# A minibinder against a stage 0 sporulation protein A homolog

The target is a stage 0 sporulation protein A homolog from Eubacteriales, possibly just one domain of it.

Target sequence: MCCSPTRSAYMDLLSNAVKYTPEKPLTVLVAEDNDLNYEITAEQLRGYRVHCVRAVNGQDCLQRIEQAAPDEFDAILMDMQMPVMNGLEATAAIRKHDSETAKHIPIIALTANAYHEDIQKCLAAGMNAHLSKPINIDRAVRTIIECARTAKENG

Starting binder, 67 residues: QSELFKEFFRKAREQNLSVRVIIRIIRKFRKKMSKKELKKLYEFLKQYVKGNPEDEKEVEELRKEIL

The two are predicted to dock like this:
Amino acid sequence: MCCSPTRSAYMDLLSNAVKYTPEKPLTVLVAEDNDLNYEITAEQLRGYRVHCVRAVNGQDCLQRIEQAAPDEFDAILMDMQMPVMNGLEATAAIRKHDSETAKHIPIIALTANAYHEDIQKCLAAGMNAHLSKPINIDRAVRTIIECARTAKENG
Amino acid sequence: QSELFKEFFRKAREQNLSVRVIIRIIRKFRKKMSKKELKKLYEFLKQYVKGNPEDEKEVEELRKEIL
């Protein structure tokens, strides 16, 4: 049985219109201490085939990366201001951990502002990209896909 | 409570959240909101989906679940 050419062409057109959807589902660790912010982000990303796992603070994020299986997470969305361990502290700790995941996993900063000084601090800590809050979901998905793609090419 | 309701309402409008997202979030946070707040969210959502029968049906099912 052949599928209708019309249906195949229709699916291709939809794919081009929503070109920010990853080819395979991605899993992202989201470090976010605000329950509502996490749930909104996670549910929006779910619509783009991005599955989220939550870390409630920087320490939780570090522990999850330390315990992660290879390829368990494709990227981290790191809120920069969290209690217990902030995003910069968490990133530095992750990058010091002796594992391929911790050394190479893309870390995307979520910041309240995009001042040049703050971006420089993120890069110096070992982060790979930054996004301003409130999160623009289309931009976030593009950033996640690009970072995940780059990580695979370098690894 | 009152702050959670106001924050969610504001975010739903600012980020143009879909009906599906709004309903899923309401379900997750229902125990943290008063019946009065849930009723206000229901009235907002009812207006938001007016004219779309499938969405209206989903919103009515939500009402039966939370109110």

Every structure and binding outcome here comes from computation, and nothing has been measured.

The binder sets its first two helices against a helical stretch of the target. From helix 1, Leu4, Glu7, Phe8 and Lys11 surround target Leu36, while Lys11 also meets target Ile40 and hydrogen-bonds to Asn37. Binder Leu17, in the following loop, covers target Ile40 and Gln44. Helix 2 runs along the target's acidic Asp35, Glu39 and Glu43, offering both hydrophobic and basic side chains.

Each mutant is compared with the parent, the best design up to that point.

## I25Y

Binder Ile25, in helix 2, rests against target Glu39 and Ile40. With tyrosine there, the mutant comes out far behind in the prediction. It has no reliable pose, perhaps because the ring is too large for the space between the proteins.

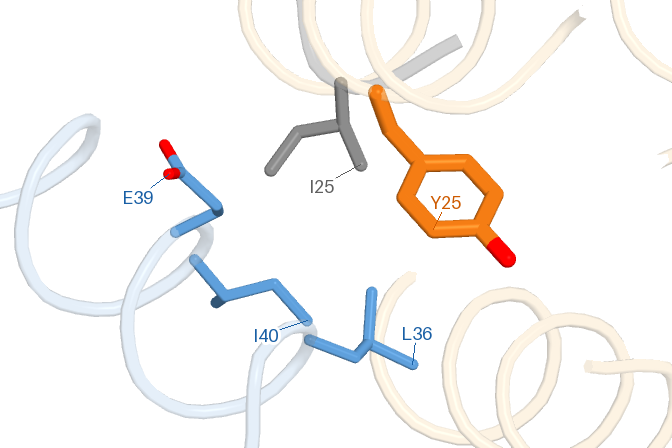
I25Y overlaid on the parent's pose near target Leu36, Glu39 and Ile40, with the old side chain gray, the new one orange and target residues blue. In every panel, a dashed line is a polar contact in that particular model; the text goes by what most predictions agree on, which may be fewer bonds.

## I25F

Phenylalanine offers the same spot beside target Glu39 and Ile40 a ring without a hydroxyl. The predicted effect is strongly negative, and placement is again uncertain. The two rings together implicate bulk or shape more than polarity.

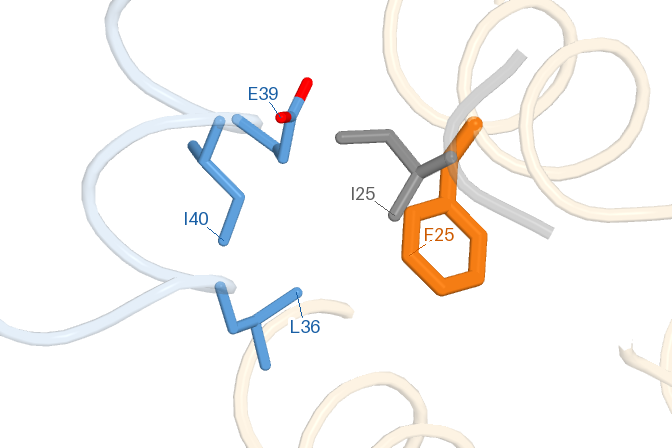
I25F beside target Leu36, Glu39 and Ile40.

## K11W

Lys11, in binder helix 1, lies across target Leu36 and Ile40 and hydrogen-bonds to Asn37. Tryptophan is predicted to be very damaging. No dependable complex emerges, and a rigid indole probably cannot copy lysine's slender stem and polar tip.

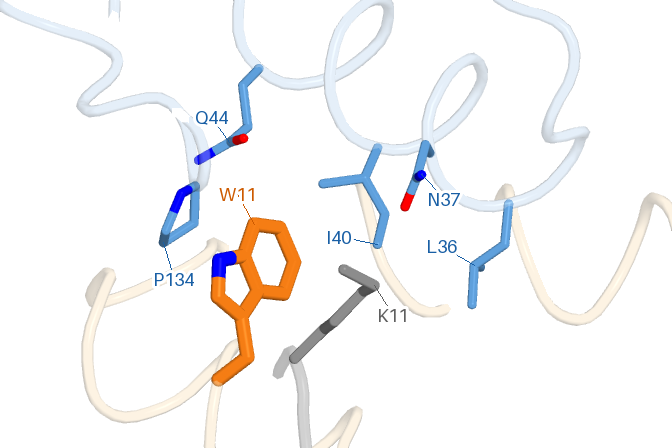
K11W on the parent's pose, with target Leu36, Asn37, Ile40, Gln44 and Pro134.

## K64R

Lys64, in binder helix 4, has no lasting contact with the target. The arginine mutant is superior by the score and becomes the parent. Arg64 also stays off the interface, so contacts do not explain the gain.

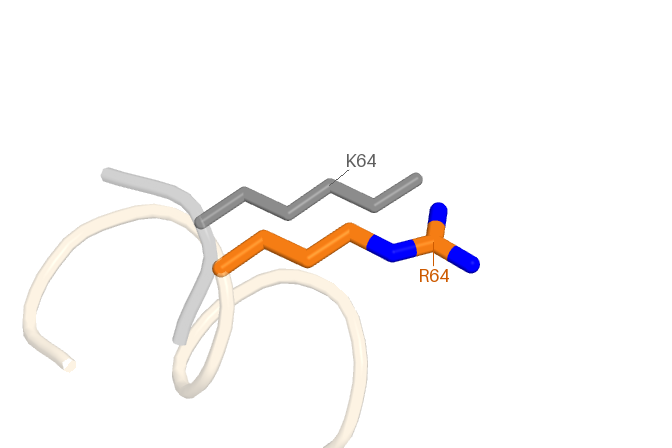
K64R, with no target residue near enough to draw.

## F8L

Binder Phe8, in helix 1, leans on target Leu36. Leucine is predicted to be tolerated, ranking about level with the parent, which is kept. Leu8 only grazes target Leu36 and Ile40, suggesting that the ring is dispensable if the position stays hydrophobic.

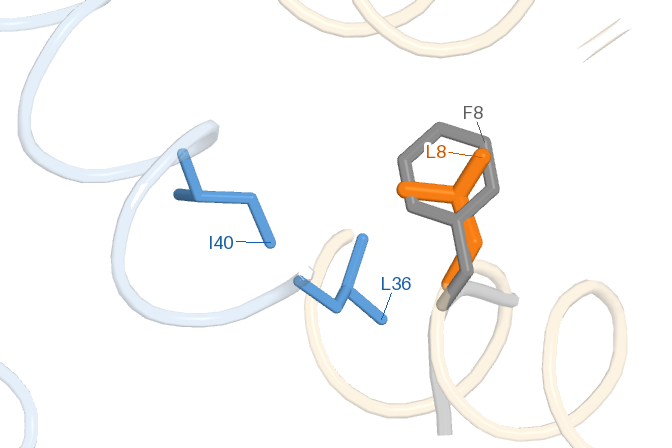
F8L beside target Leu36 and Ile40.

## E7K

This change reverses the charge of binder Glu7, another helix 1 neighbor of target Leu36. The modelled interface deteriorates. Lys7 merely brushes target Asn34 and Leu36, so looser packing may be the cost.

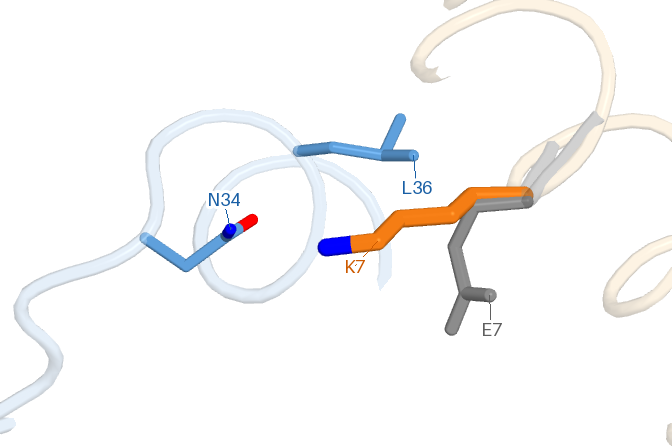
E7K near target Asn34 and Leu36.

## K11N

Asparagine puts a short polar group where binder Lys11 spans target Leu36, Asn37 and Ile40. The mutant is greatly inferior by the score and lacks a trustworthy pose. Asparagine can form hydrogen bonds, but probably lacks the reach and nonpolar surface needed here.

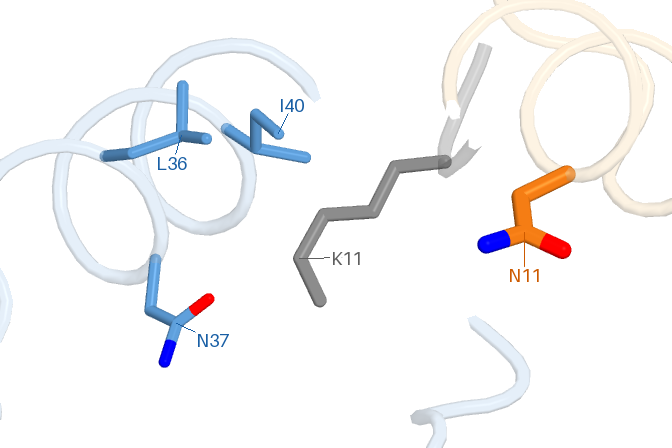
K11N on the parent's pose, with target Leu36, Asn37 and Ile40.

## F29K

Phe29, in binder helix 2, sits against target Asp35, Leu36 and Glu39. With lysine, the modelled interface deteriorates sharply. Lys29 hardly reaches target Glu39, and binder Lys32 loses its salt bridge to target Asp35, although binder Ile25 gains contact with target Glu43. Even between acids, a positive charge seems a poor exchange for the ring's broad face.

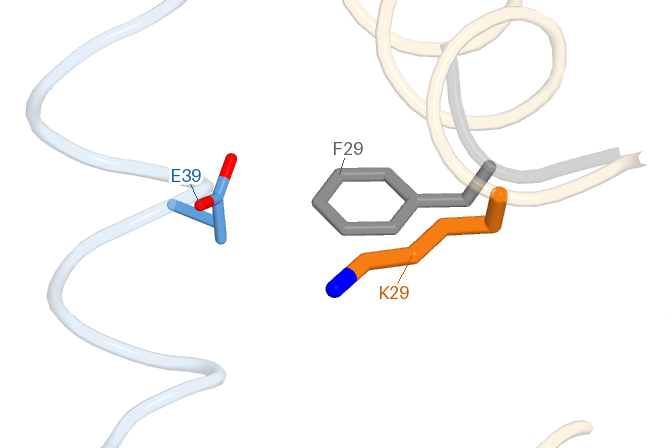
F29K near target Glu39, with the old binder laid onto the new pose.

## E7M + K11V + K28R

Binder Glu7 touches target Leu36, and binder Lys11 contacts target Leu36, Asn37 and Ile40. In the current parent, Lys28 of helix 2 forms salt bridges to target Glu39 and Glu43. The combination comes out far behind in the prediction, with no settled pose. Valine cannot supply the hydrogen bond, but this mutant cannot apportion blame.

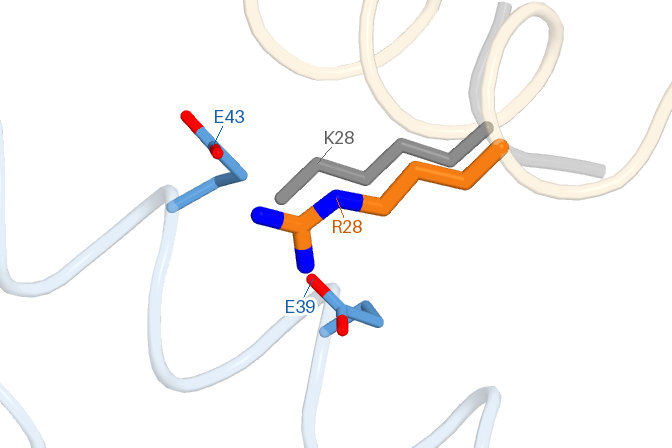
K28R from this mutant on the parent's pose, with target Glu39 and Glu43.

## K28R

Here arginine alone replaces the binder lysine that pairs with target Glu39 and Glu43. The change is predicted to be severely damaging, and the binder cannot be placed with confidence. Since the charge is preserved, lysine's geometry probably matters. This change could by itself account for the preceding loss.

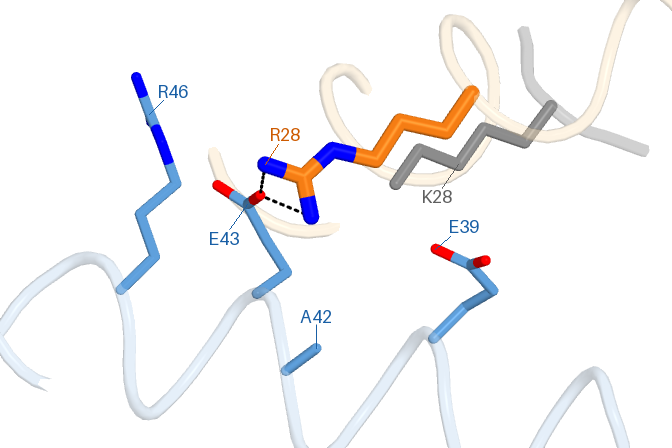
K28R with target Glu39, Ala42, Glu43 and Arg46.

## F29L

Leucine trims the binder side chain lying on target Asp35, Leu36 and Glu39 while keeping it nonpolar. The predicted effect is heavily negative. No convincing pose remains, suggesting that hydrophobicity is insufficient without phenylalanine's size and flatness.

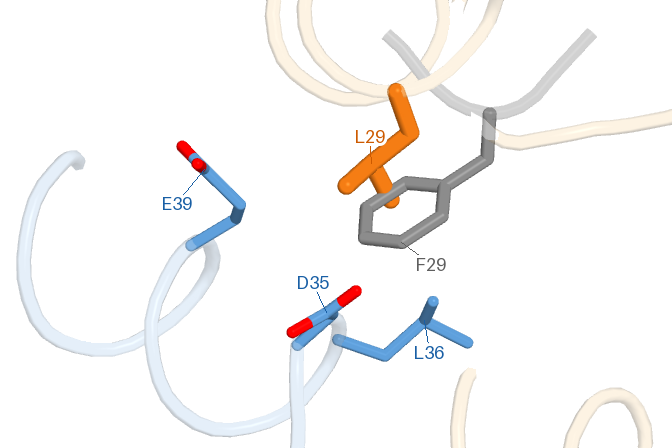
F29L beside target Asp35, Leu36 and Glu39.

## F8Y + K11T + R24Q

Binder Phe8 meets target Leu36, and binder Lys11 meets target Leu36, Asn37 and Ile40. Arg24, in helix 2, forms a salt bridge with target Glu43, close to the target's like-charged Arg46. The mutant is far inferior by the score. Tyr8 contacts target Leu36 and Ile40, Thr11 keeps only Ile40, and Gln24 touches Glu43 without a salt bridge. The lost polar interactions may contribute, but no change is isolated.

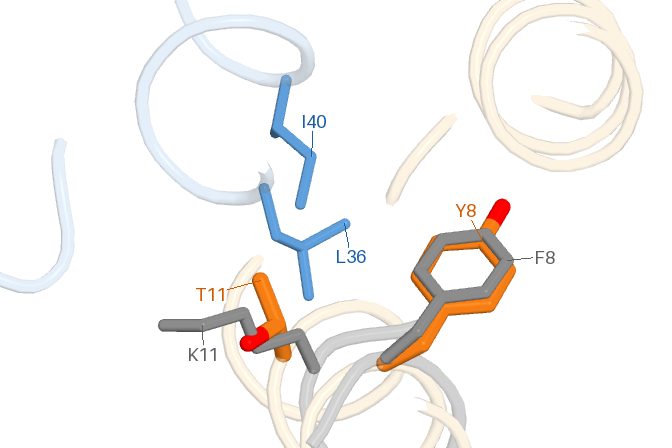
K11T and F8Y near target Leu36 and Ile40, with the old binder laid onto the new pose.

## F8Y

On its own, this change adds just a hydroxyl to the binder ring beside target Leu36. The mutant falls well behind in the prediction. Tyr8 keeps Leu36 and adds target Ile40, so lost contact is not the explanation. Given that leucine is tolerated, the likely problem is a polar group in hydrophobic surroundings.

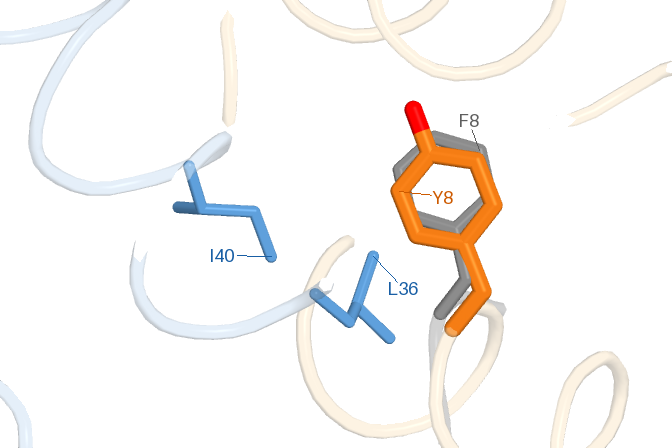
F8Y beside target Leu36 and Ile40.

## R24Y

Binder Arg24 pairs with target Glu43 while lying near target Arg46. Tyrosine is predicted to be highly damaging and yields no credible pose. The salt bridge may be worth more than relief from the neighboring positive charge, or the ring may fit badly.

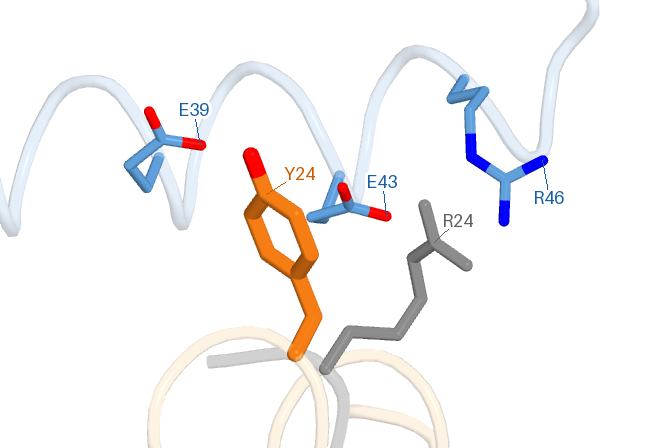
R24Y on the parent's pose, with target Glu39, Glu43 and Arg46.

## E7D + K11L + K28E

These changes shorten binder Glu7 beside target Leu36, remove the amine that binder Lys11 offers target Asn37, and reverse the charge of binder Lys28 opposite target Glu39 and Glu43. The modelled interface deteriorates badly, leaving no clear placement. Repulsion between Glu28 and those acids is plausible, though its share is unknown.

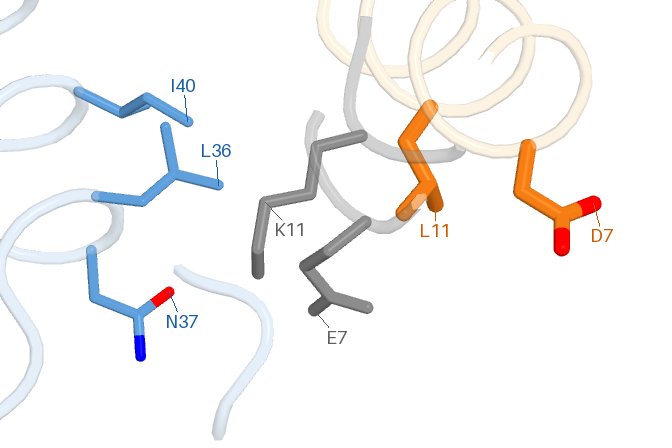
K11L and E7D on the parent's pose, with target Leu36, Asn37 and Ile40.

## E7Y + L17Y + K28E

Tyrosines replace binder Glu7, on target Leu36, and the loop's Leu17, on target Ile40, while binder Lys28, facing target Glu39 and Glu43, turns acidic. The predicted effect is strongly negative, and the pose is unresolved. With the charge reversal present again, little can be concluded about either tyrosine.

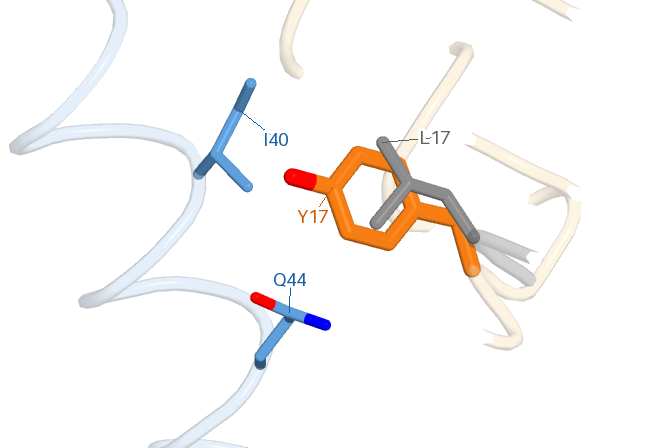
L17Y on the parent's pose, with target Ile40 and Gln44.

## F9M + V19A + D55G

Binder Phe9, Val19 and Asp55, in helices 1, 2 and 4 respectively, make no consistent target contact. The combination is predicted to be advantageous and becomes the parent. The new residues also stay clear of the target, but binder Ile25 now reaches target Glu43. The helices may settle differently, though no single change can be credited.

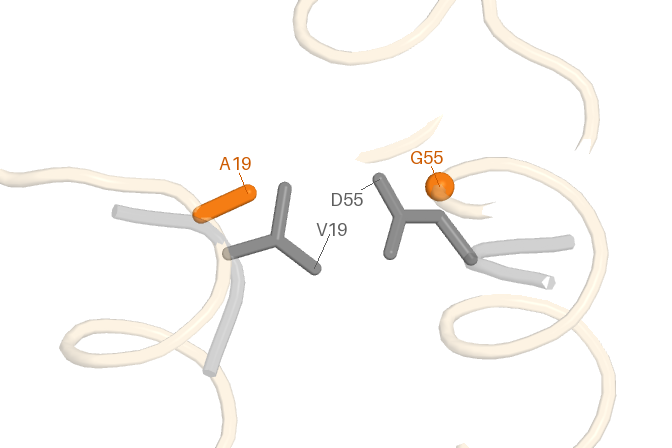
V19A and D55G, with no target residue within drawing range.

## V21H + K28H + F29W

All three sites lie in binder helix 2: Val21 against target Glu43 and Gln44, Lys28 paired with Glu39 and Glu43, and Phe29 on Asp35, Leu36 and Glu39. The mutant ranks far below the parent by the score and has no secure pose. Histidine is usually uncharged, so weakened salt bridges are one possible cause, and crowding by the new rings is another.

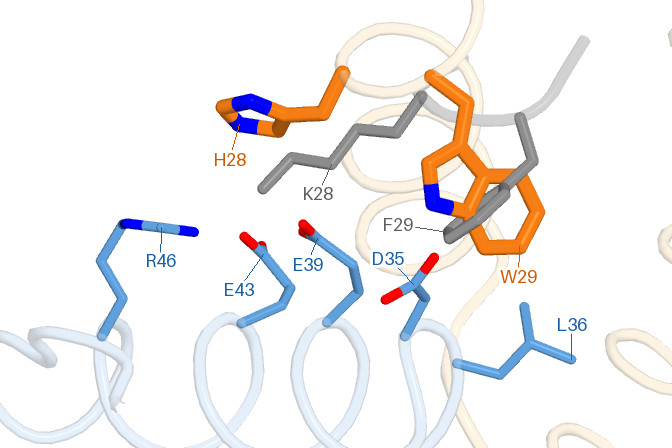
F29W and K28H with target Asp35, Leu36, Glu39, Glu43 and Arg46.

## L4E + F8L + V21I

Binder Leu4 and Phe8 both rest on target Leu36, while binder Val21 touches target Glu43 and Gln44. This mutant comes out behind in the prediction. Glu4 and Leu8 only skim Leu36, with Leu8 also grazing target Ile40. Ile21 keeps valine's partners, but binder Ile25 loses target Glu43. Although F8L is tolerated in an earlier parent, thinning the cover of Leu36 at two positions may be too much, and V21I could also contribute.

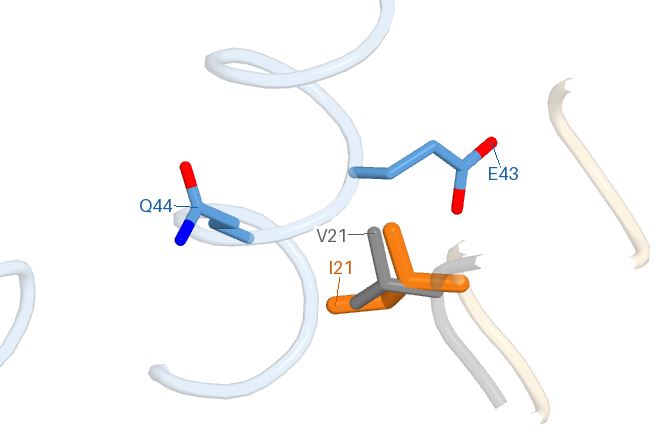
V21I beside target Glu43 and Gln44.

## The resulting design

The best design carries F9M + V19A + D55G + K64R. It comes out far ahead of the start in the prediction, with a confidently modelled interface.

Final sequence: QSELFKEFMRKAREQNLSARVIIRIIRKFRKKMSKKELKKLYEFLKQYVKGNPEGEKEVEELRREIL

None of its changed residues holds a steady target contact. Compared with the start, binder Arg24 and Lys28 gain salt bridges to target Glu43, and binder Gln15 meets target Pro134, while the pairing of binder Lys32 with target Asp35 drops out.

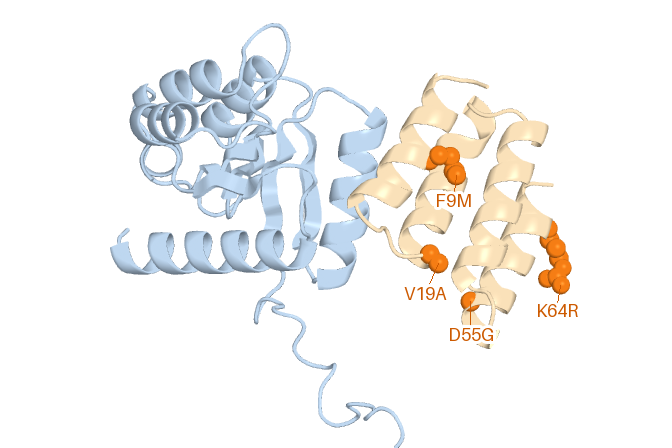
The final complex, with the target pale blue, the binder pale orange and the changed side chains as orange spheres.

## What this target wants

Around target Leu36 and Ile40, the predictions favor closely fitted nonpolar surface: phenylalanine or leucine at binder position 8, isoleucine at 25 and phenylalanine at 29. Binder Leu4, Leu17 and Val21 extend the packing, though none is changed alone. Glutamate is preferred to lysine at binder position 7, and Lys11, combining packing with a hydrogen bond to target Asn37, outranks every mutant that replaces it.

Opposite target Glu39 and Glu43, the predictions favor positive charge, with arginine at binder position 24 and specifically lysine at 28. They disfavor rings at 25, tyrosine at 8 or 24, leucine or lysine at 29, and arginine at 28. The predicted gains come from keeping the contact residues and varying positions away from the interface.